Designing a minibinder against gamma-glutamylaminecyclotransferase

The target is gamma-glutamylaminecyclotransferase, and the sequence used may be one domain of it.

Target sequence: MALVFVYGTLKRGQPNHRVLRDGAHGSAAFRARGRTLEPYPLVIAGEHNIPWLLHLPGSGRLVEGEVYAVDERMLRFLDDFESCPALYQRTVLRVQLLEDRAPGAEEPPAPTAVQCFVYSRATFPPEWAQLPHHDSYDSEGPHGLRYNPRENR

Starting binder, 72 residues: RRRRRRRRLEEFMEEMKDVFEEDFEEAKEQMREFIEELRSDDDDDDEEDVKEFIDELQYGFFSYFEKYGDFN

Here is the predicted structure of the unmutated complex.
Amino acid sequence: MALVFVYGTLKRGQPNHRVLRDGAHGSAAFRARGRTLEPYPLVIAGEHNIPWLLHLPGSGRLVEGEVYAVDERMLRFLDDFESCPALYQRTVLRVQLLEDRAPGAEEPPAPTAVQCFVYSRATFPPEWAQLPHHDSYDSEGPHGLRYNPRENR
Amino acid sequence: RRRRRRRRLEEFMEEMKDVFEEDFEEAKEQMREFIEELRSDDDDDDEEDVKEFIDELQYGFFSYFEKYGDFN
Repeated sequence: MALVFVYGTLKRGQPNHRVLRDGAHGSAAFRARGRTLEPYPLVIAGEHNIPWLLHLPGSGRLVEGEVYAVDERMLRFLDDFESCPALYQRTVLRVQLLEDRAPGAEEPPAPTAVQCFVYSRATFPPEWAQLPHHDSYDSEGPHGLRYNPRENR
Repeated sequence: RRRRRRRRLEEFMEEMKDVFEEDFEEAKEQMREFIEELRSDDDDDDEEDVKEFIDELQYGFFSYFEKYGDFN
């Protein structure tokens, strides 16, 4: 099992989340909401309004997302789904877990951080780094940049 | 050694133009294999060159990904 941090269309309530729920691709189990320990630029860019995490650690904002435990089959599927390594690269980042314990349970003494795989863009037009930086992605958010799914292209 | 890799990169990129146009899924697989081959080099002195070559590949073929819409 491997941990994967998703920040864009794969999150719950976002356009591609069903990909993680489809057992034909392997297994993915939700672990927690999370936030990156280091800032990254999360921009919405291109003609399809895709959320891109740019591999510029230390720039941008702390990015909120979700952590999933995936099996090897799902990891291989996600590499193909994200056209890795030809388009996205799969790298490792640290994520602070945000989910609390059950209501009424003892308070944990310190926040938990884990290392996760993430799909990010290492090579991009330089002007993308100047686009608005988001701390959380919502395809229906106030930015007005509606995601254009593969089936409409 | 760097000249040899440069020649291999240029030859690969020229060959891949036809593959992207004929069979996009095959092109993705060949890109993956070529990039993994570049990364498998044991010579630490070449790390910057390998990164530059991978960047050139990704930048050079991004237009095909936009054209065929196979990304998220």

Every structure and every outcome described here was computed, not measured, so all statements about binding are predictions.

The first round tested one mutation in the binder's third helix, phenylalanine 62 to glutamine. Phe62 packed against the target's Trp52, Leu87, Arg121 and Trp128. The change was predicted to be beneficial, and it became the working design. Gln62 hydrogen-bonded to target Arg121 and kept its packing on Trp128. A polar side chain probably suits the charged arginine better than a phenyl ring does.

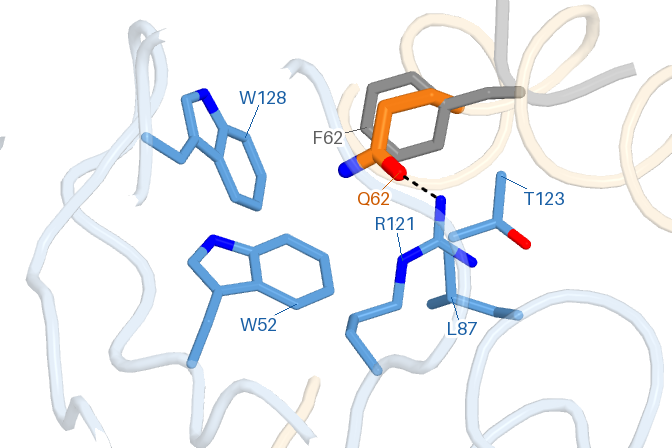
Close-up of phenylalanine 62 to glutamine, with the old side chain gray, the new one orange and target residues Trp52, Leu87, Arg121, Thr123 and Trp128 blue. Throughout, dashed lines are the polar contacts of just the one model drawn; some don't hold up in repeat predictions, and the text doesn't count them.

Next came three mutations together: lysine 28 to tyrosine in helix 2, tyrosine 59 to isoleucine in helix 3, and phenylalanine 71 to isoleucine in the C-terminal loop. Lys28 formed a salt bridge with target Asp80, Tyr59 lay on Phe124 and Pro125, and Phe71 packed on Ile50, Glu82, Leu87 and Tyr88. The set was predicted to be strongly deleterious and was dropped. The model gave no reliable placement, so no new contacts can be read. Losing the lysine's positive charge beside Asp80 may have contributed, but the three changes cannot be separated.

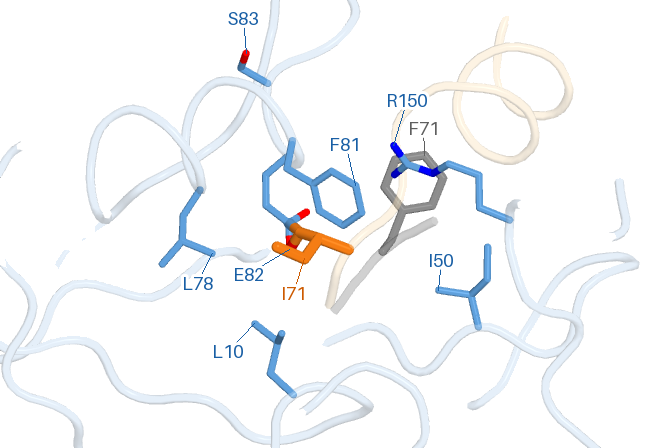
Close-up of phenylalanine 71 to isoleucine, with target residues Leu10, Ile50, Leu78, Phe81, Glu82, Ser83 and Arg150.

Glutamine 58 to isoleucine, also in helix 3, was tried on its own. The Gln58 side chain hydrogen-bonded to the backbone of target Pro85 and to Thr123. This mutation was predicted to be deleterious, and the working design stayed as it was. Ile58 packed on Ala86 and Thr123 but made no hydrogen bonds. Its side chain has no polar group to replace those of glutamine, which is the likely cost.

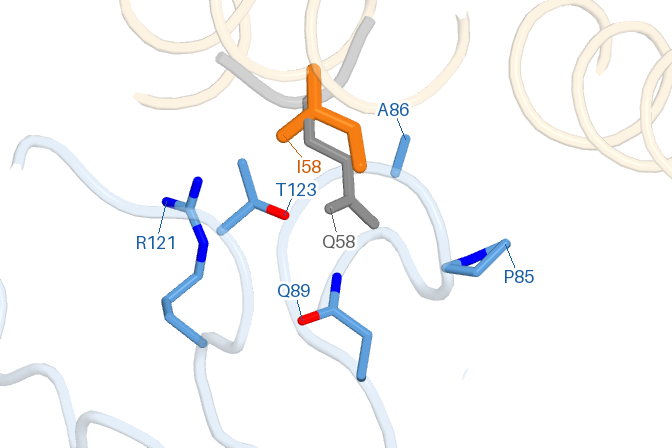
Close-up of glutamine 58 to isoleucine, with target residues Pro85, Ala86, Gln89, Arg121 and Thr123.

Another round paired glutamate 25 to serine in helix 2 with glutamate 66 to tyrosine in helix 3. Glu25 sat near target Asp80, a like charge. Glu66 packed on Ile50 and Trp52, while its backbone hydrogen-bonded to Arg153. Together the mutations were predicted to be strongly deleterious, and neither was kept. Again no trustworthy pose emerged. Tyrosine is much bulkier than glutamate and may not have fitted, though this round cannot say which change did the harm.

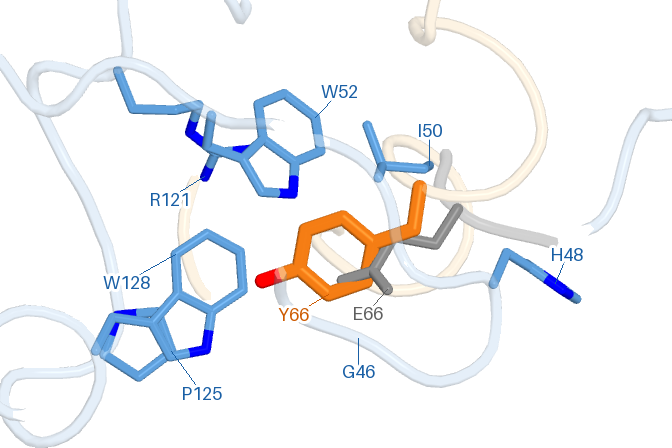
Close-up of glutamate 66 to tyrosine, with target residues Gly46, His48, Ile50, Trp52, Arg121, Pro125 and Trp128.

Position 58 returned as glutamine 58 to asparagine, alongside lysine 67 to tryptophan. Gln58 had the contacts already described, and Lys67 only grazed target His48 and Arg153. The pair was predicted to be deleterious and was set aside. Asn58 hydrogen-bonded to the backbone of Ala86 and Leu87 and to Arg121, while Trp67 packed on His48 and Arg153. On paper these contacts look no poorer than before, so they do not explain the result.

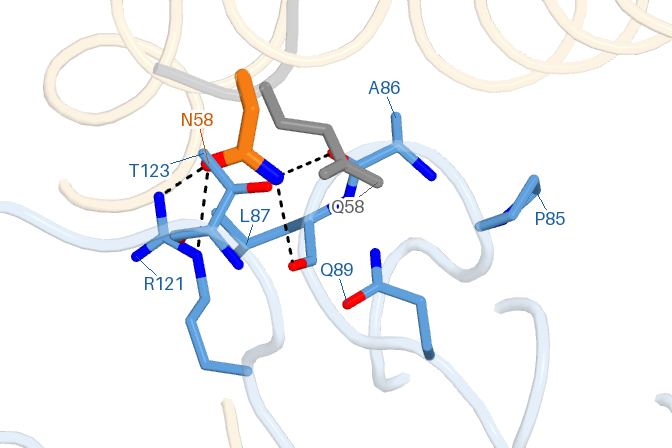
Close-up of glutamine 58 to asparagine, with target residues Pro85, Ala86, Leu87, Gln89, Arg121 and Thr123.

Two mutations followed: glutamate 11 to alanine in helix 1 and asparagine 72 to glutamine at the C-terminus. Glu11 had no steady contact with the target. Asn72 packed on Tyr7, Leu10 and Glu82. The pair was predicted to be beneficial and joined the working design. Ala11 still touched nothing, whereas Gln72 reached Val6 and Gly8 as well and its side chain hydrogen-bonded to Glu82 and the backbone of Tyr7. The longer side chain is the likelier source of the gain, although the two were not tested apart.

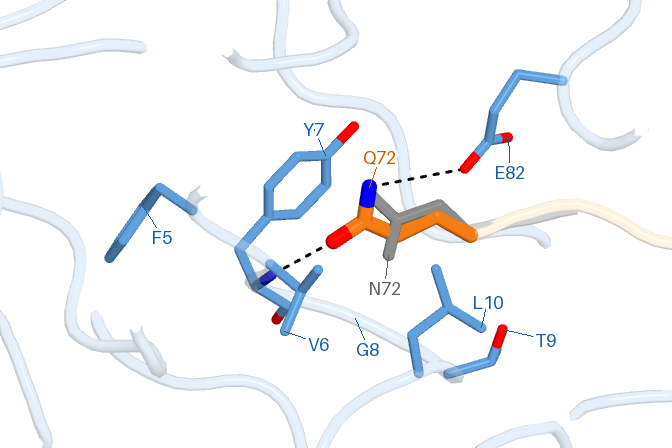
Close-up of asparagine 72 to glutamine, with target residues Phe5, Val6, Tyr7, Gly8, Thr9, Leu10 and Glu82.

In the following round phenylalanine 65, which packed on target Ser83, Ala86 and Leu87 from helix 3, was changed to histidine. The mutation was predicted to be strongly deleterious, so Phe65 remained. His65 gained a hydrogen bond to Ser83 but no longer packed on Ala86. Histidine is smaller and more polar than phenylalanine, and probably covers this greasy patch less well.

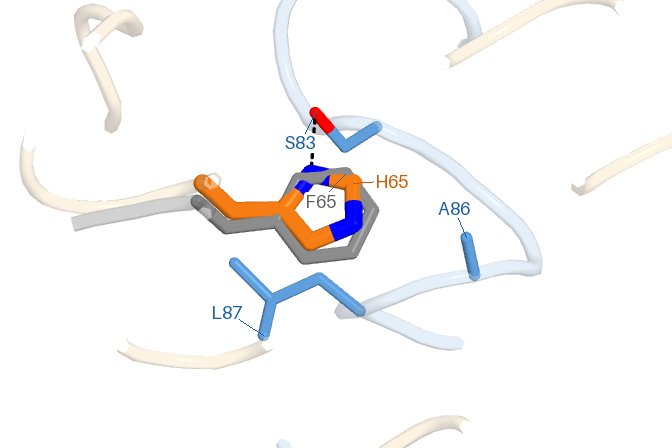
Close-up of phenylalanine 65 to histidine, with target residues Ser83, Ala86 and Leu87.

Glutamine 72 to serine then tested the C-terminal residue alone. Gln72 packed on Val6, Tyr7, Gly8 and Leu10 and hydrogen-bonded to Glu82. The change was predicted to be deleterious, and glutamine stayed. Ser72 still hydrogen-bonded to Tyr7 and Glu82, but packed only on Leu10. Serine is probably too short to cover the rest.

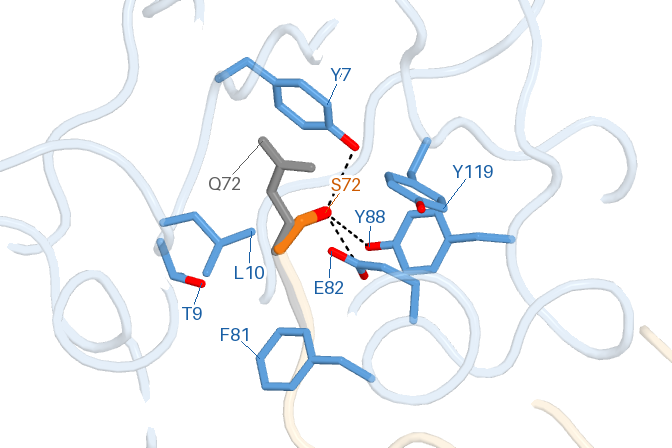
Close-up of glutamine 72 to serine, with target residues Tyr7, Thr9, Leu10, Phe81, Glu82, Tyr88 and Tyr119.

Three helix 3 mutations were then made at once: aspartate 55 to leucine, glutamine 62 to isoleucine, and glutamate 66 to asparagine. Asp55 hydrogen-bonded to target Thr123, Gln62 to Arg121, and Glu66 packed on Ile50 and Trp52. The combination was predicted to be strongly deleterious, leaving the working design unchanged. No dependable pose was obtained. Leucine and isoleucine side chains cannot hydrogen-bond, which may be part of the problem, but the blame cannot be divided.

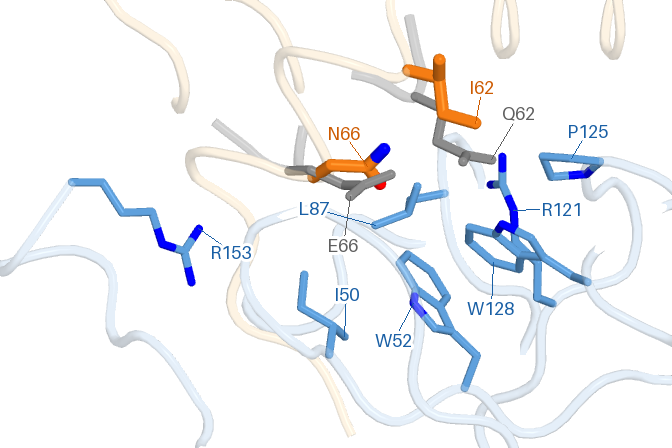
Close-up of glutamate 66 to asparagine and glutamine 62 to isoleucine, the variant laid onto the earlier design's pose, with target residues Ile50, Trp52, Leu87, Arg121, Pro125, Trp128 and Arg153.

Methionine 31 to tyrosine was a single change in helix 2, where Met31 packed on target Ala86. It was predicted to be strongly deleterious, and methionine was retained. The model could not place the variant with confidence. Tyrosine's rigid ring may not fit where flexible methionine did, but without a pose this remains a guess.

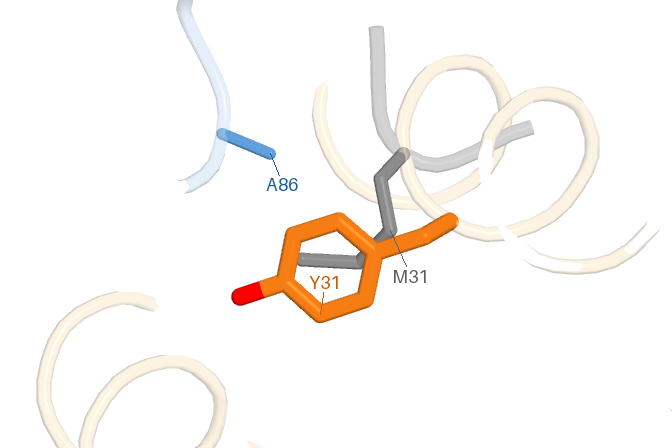
Close-up of methionine 31 to tyrosine, with target residue Ala86.

The loop was revisited with phenylalanine 71 to tyrosine. Phe71 packed on target Ile50, Glu82, Leu87 and Tyr88, and its backbone hydrogen-bonded to Thr9, Asn16 and Tyr147. The mutation was predicted to be beneficial and was carried forward. Tyr71 kept all of these contacts and added packing and a hydrogen bond to Ser83. The added hydroxyl group probably accounts for the improvement.

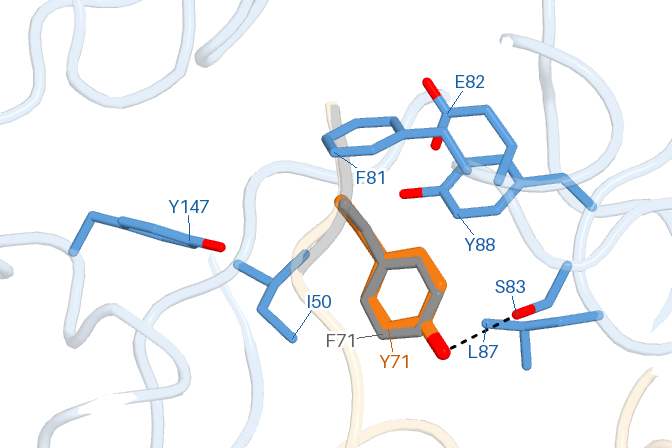
Close-up of phenylalanine 71 to tyrosine, with target residues Ile50, Phe81, Glu82, Ser83, Leu87, Tyr88 and Tyr147.

Glutamate 66 to aspartate kept the charge and shortened the side chain. Glu66 packed on target Ile50 and Trp52. Small as it looks, the change was predicted to be strongly deleterious, and it was rejected. Asp66 kept its backbone hydrogen bond to Arg153 but lost the packing, and nearby Gln62 lost its contact with Trp128. The shorter side chain probably cannot cover Ile50 and Trp52.

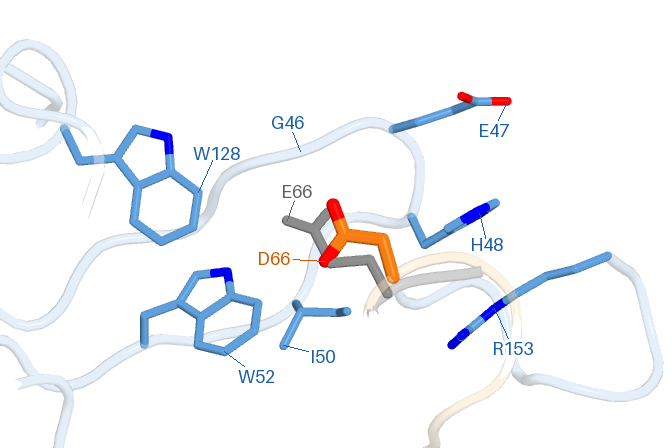
Close-up of glutamate 66 to aspartate, with target residues Gly46, Glu47, His48, Ile50, Trp52, Trp128 and Arg153.

A further round combined glutamate 29 to arginine in helix 2 with tyrosine 59 to leucine and glycine 60 to alanine in helix 3. Tyr59 packed on target Thr123, while Glu29 and Gly60 had no steady contact. The trio was predicted to be beneficial and became the working design. Leu59 packed on Thr123, Phe124 and Pro125, and the other two still touched nothing. Greasy leucine seems well matched to Phe124 and Pro125, but the gain may be shared.

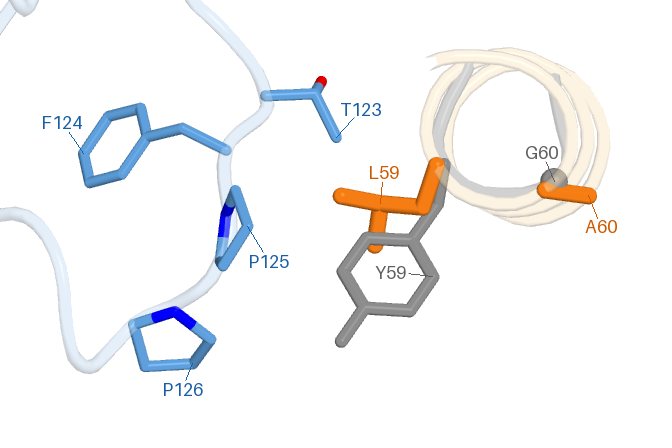
Close-up of tyrosine 59 to leucine and glycine 60 to alanine, with target residues Thr123, Phe124, Pro125 and Pro126.

Arginine 8 to glutamate reversed a charge in helix 1, at a position without steady target contact. It was predicted to be neutral, and the working design kept its arginine. Glu8 made no steady contact either, which fits the result.

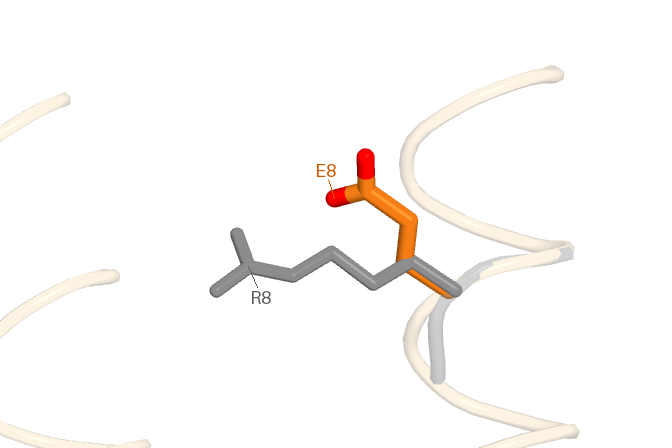
Close-up of arginine 8 to glutamate, with no target residue close enough to be drawn.

Two charged residues were changed together: lysine 28 to glutamine and aspartate 70 to glutamine. Lys28 formed its salt bridge with target Asp80, and Asp70 formed one with Arg153 and a hydrogen bond to Tyr147. The pair was predicted to be strongly deleterious and was discarded. Gln28 still hydrogen-bonded to the backbone of Asp80, but Gln70 scarcely met Arg150. Neutral glutamine cannot form a salt bridge, a likely cause, though the two losses were not separated.

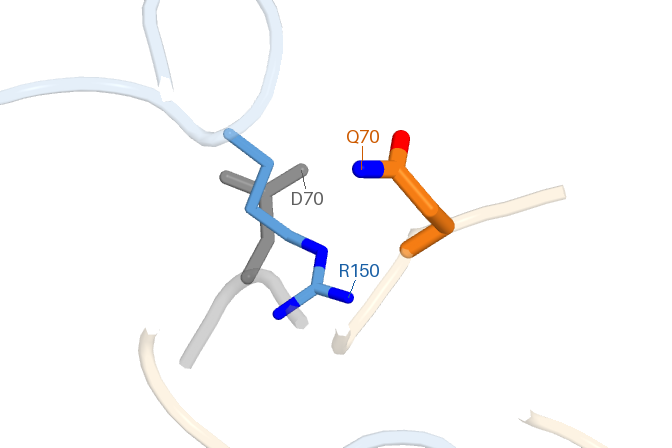
Close-up of aspartate 70 to glutamine, the old binder laid onto the new pose, with target residue Arg150.

Phenylalanine 65 to histidine was tried again, now with glutamate 36 to leucine in helix 2. Phe65 packed on Ser83, Ala86 and Leu87, and Glu36 touched nothing steadily. The pair was predicted to be strongly deleterious, and the working design stood. His65 packed only on Leu87, and Glu66 lost its contacts with Ile50, Trp52 and Arg153. As before, histidine probably fills this greasy site poorly.

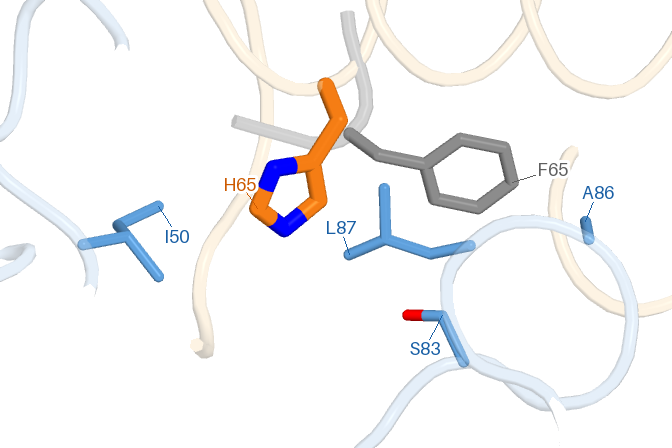
Close-up of phenylalanine 65 to histidine, with target residues Ile50, Ser83, Ala86 and Leu87.

The overall best was the design that took up arginine 29, leucine 59 and alanine 60, and it was predicted to be far better than the start.

Best design: RRRRRRRRLEAFMEEMKDVFEEDFEEAKRQMREFIEELRSDDDDDDEEDVKEFIDELQLAFQSYFEKYGDYQ

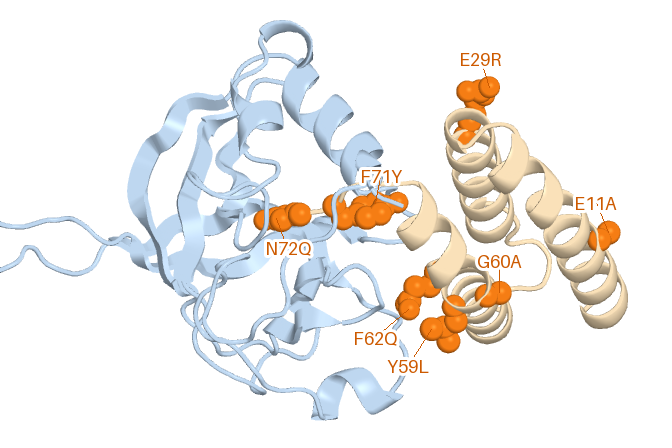
The whole final complex, with the target pale blue, the binder pale orange and the side chains that differ from the start shown as orange spheres.

What does this target want from a binder? The predictions favor a greasy anchor at position 65, where phenylalanine covers Ser83, Ala86 and Leu87 and histidine failed twice. They favor methionine over tyrosine at 31, against Ala86. Position 66 needs the full length of glutamate over Ile50 and Trp52, since even aspartate fell far short. Leucine at 59 looks suited to Phe124 and Pro125, though it was tested only in company.

Polar side chains matter too. Glutamine is favored at 62, near Arg121, and at 58, near Pro85 and Thr123, where isoleucine did worse. In the C-terminal loop, tyrosine at 71 adds a hydrogen bond to Ser83, and glutamine at 72 outdoes serine. Lys28 and Asp70 pair with Asp80 and Arg153, and are best kept charged, although their separate worth is unknown.

The predictions advise against shortening side chains that cover the target, putting polar ones on its greasy patches, or giving up hydrogen bonds for grease. Position 8, away from the interface, tolerated a reversed charge. Whether relieving the like charges of Glu25 and target Asp80 would help remains open, because that change was tried only alongside another.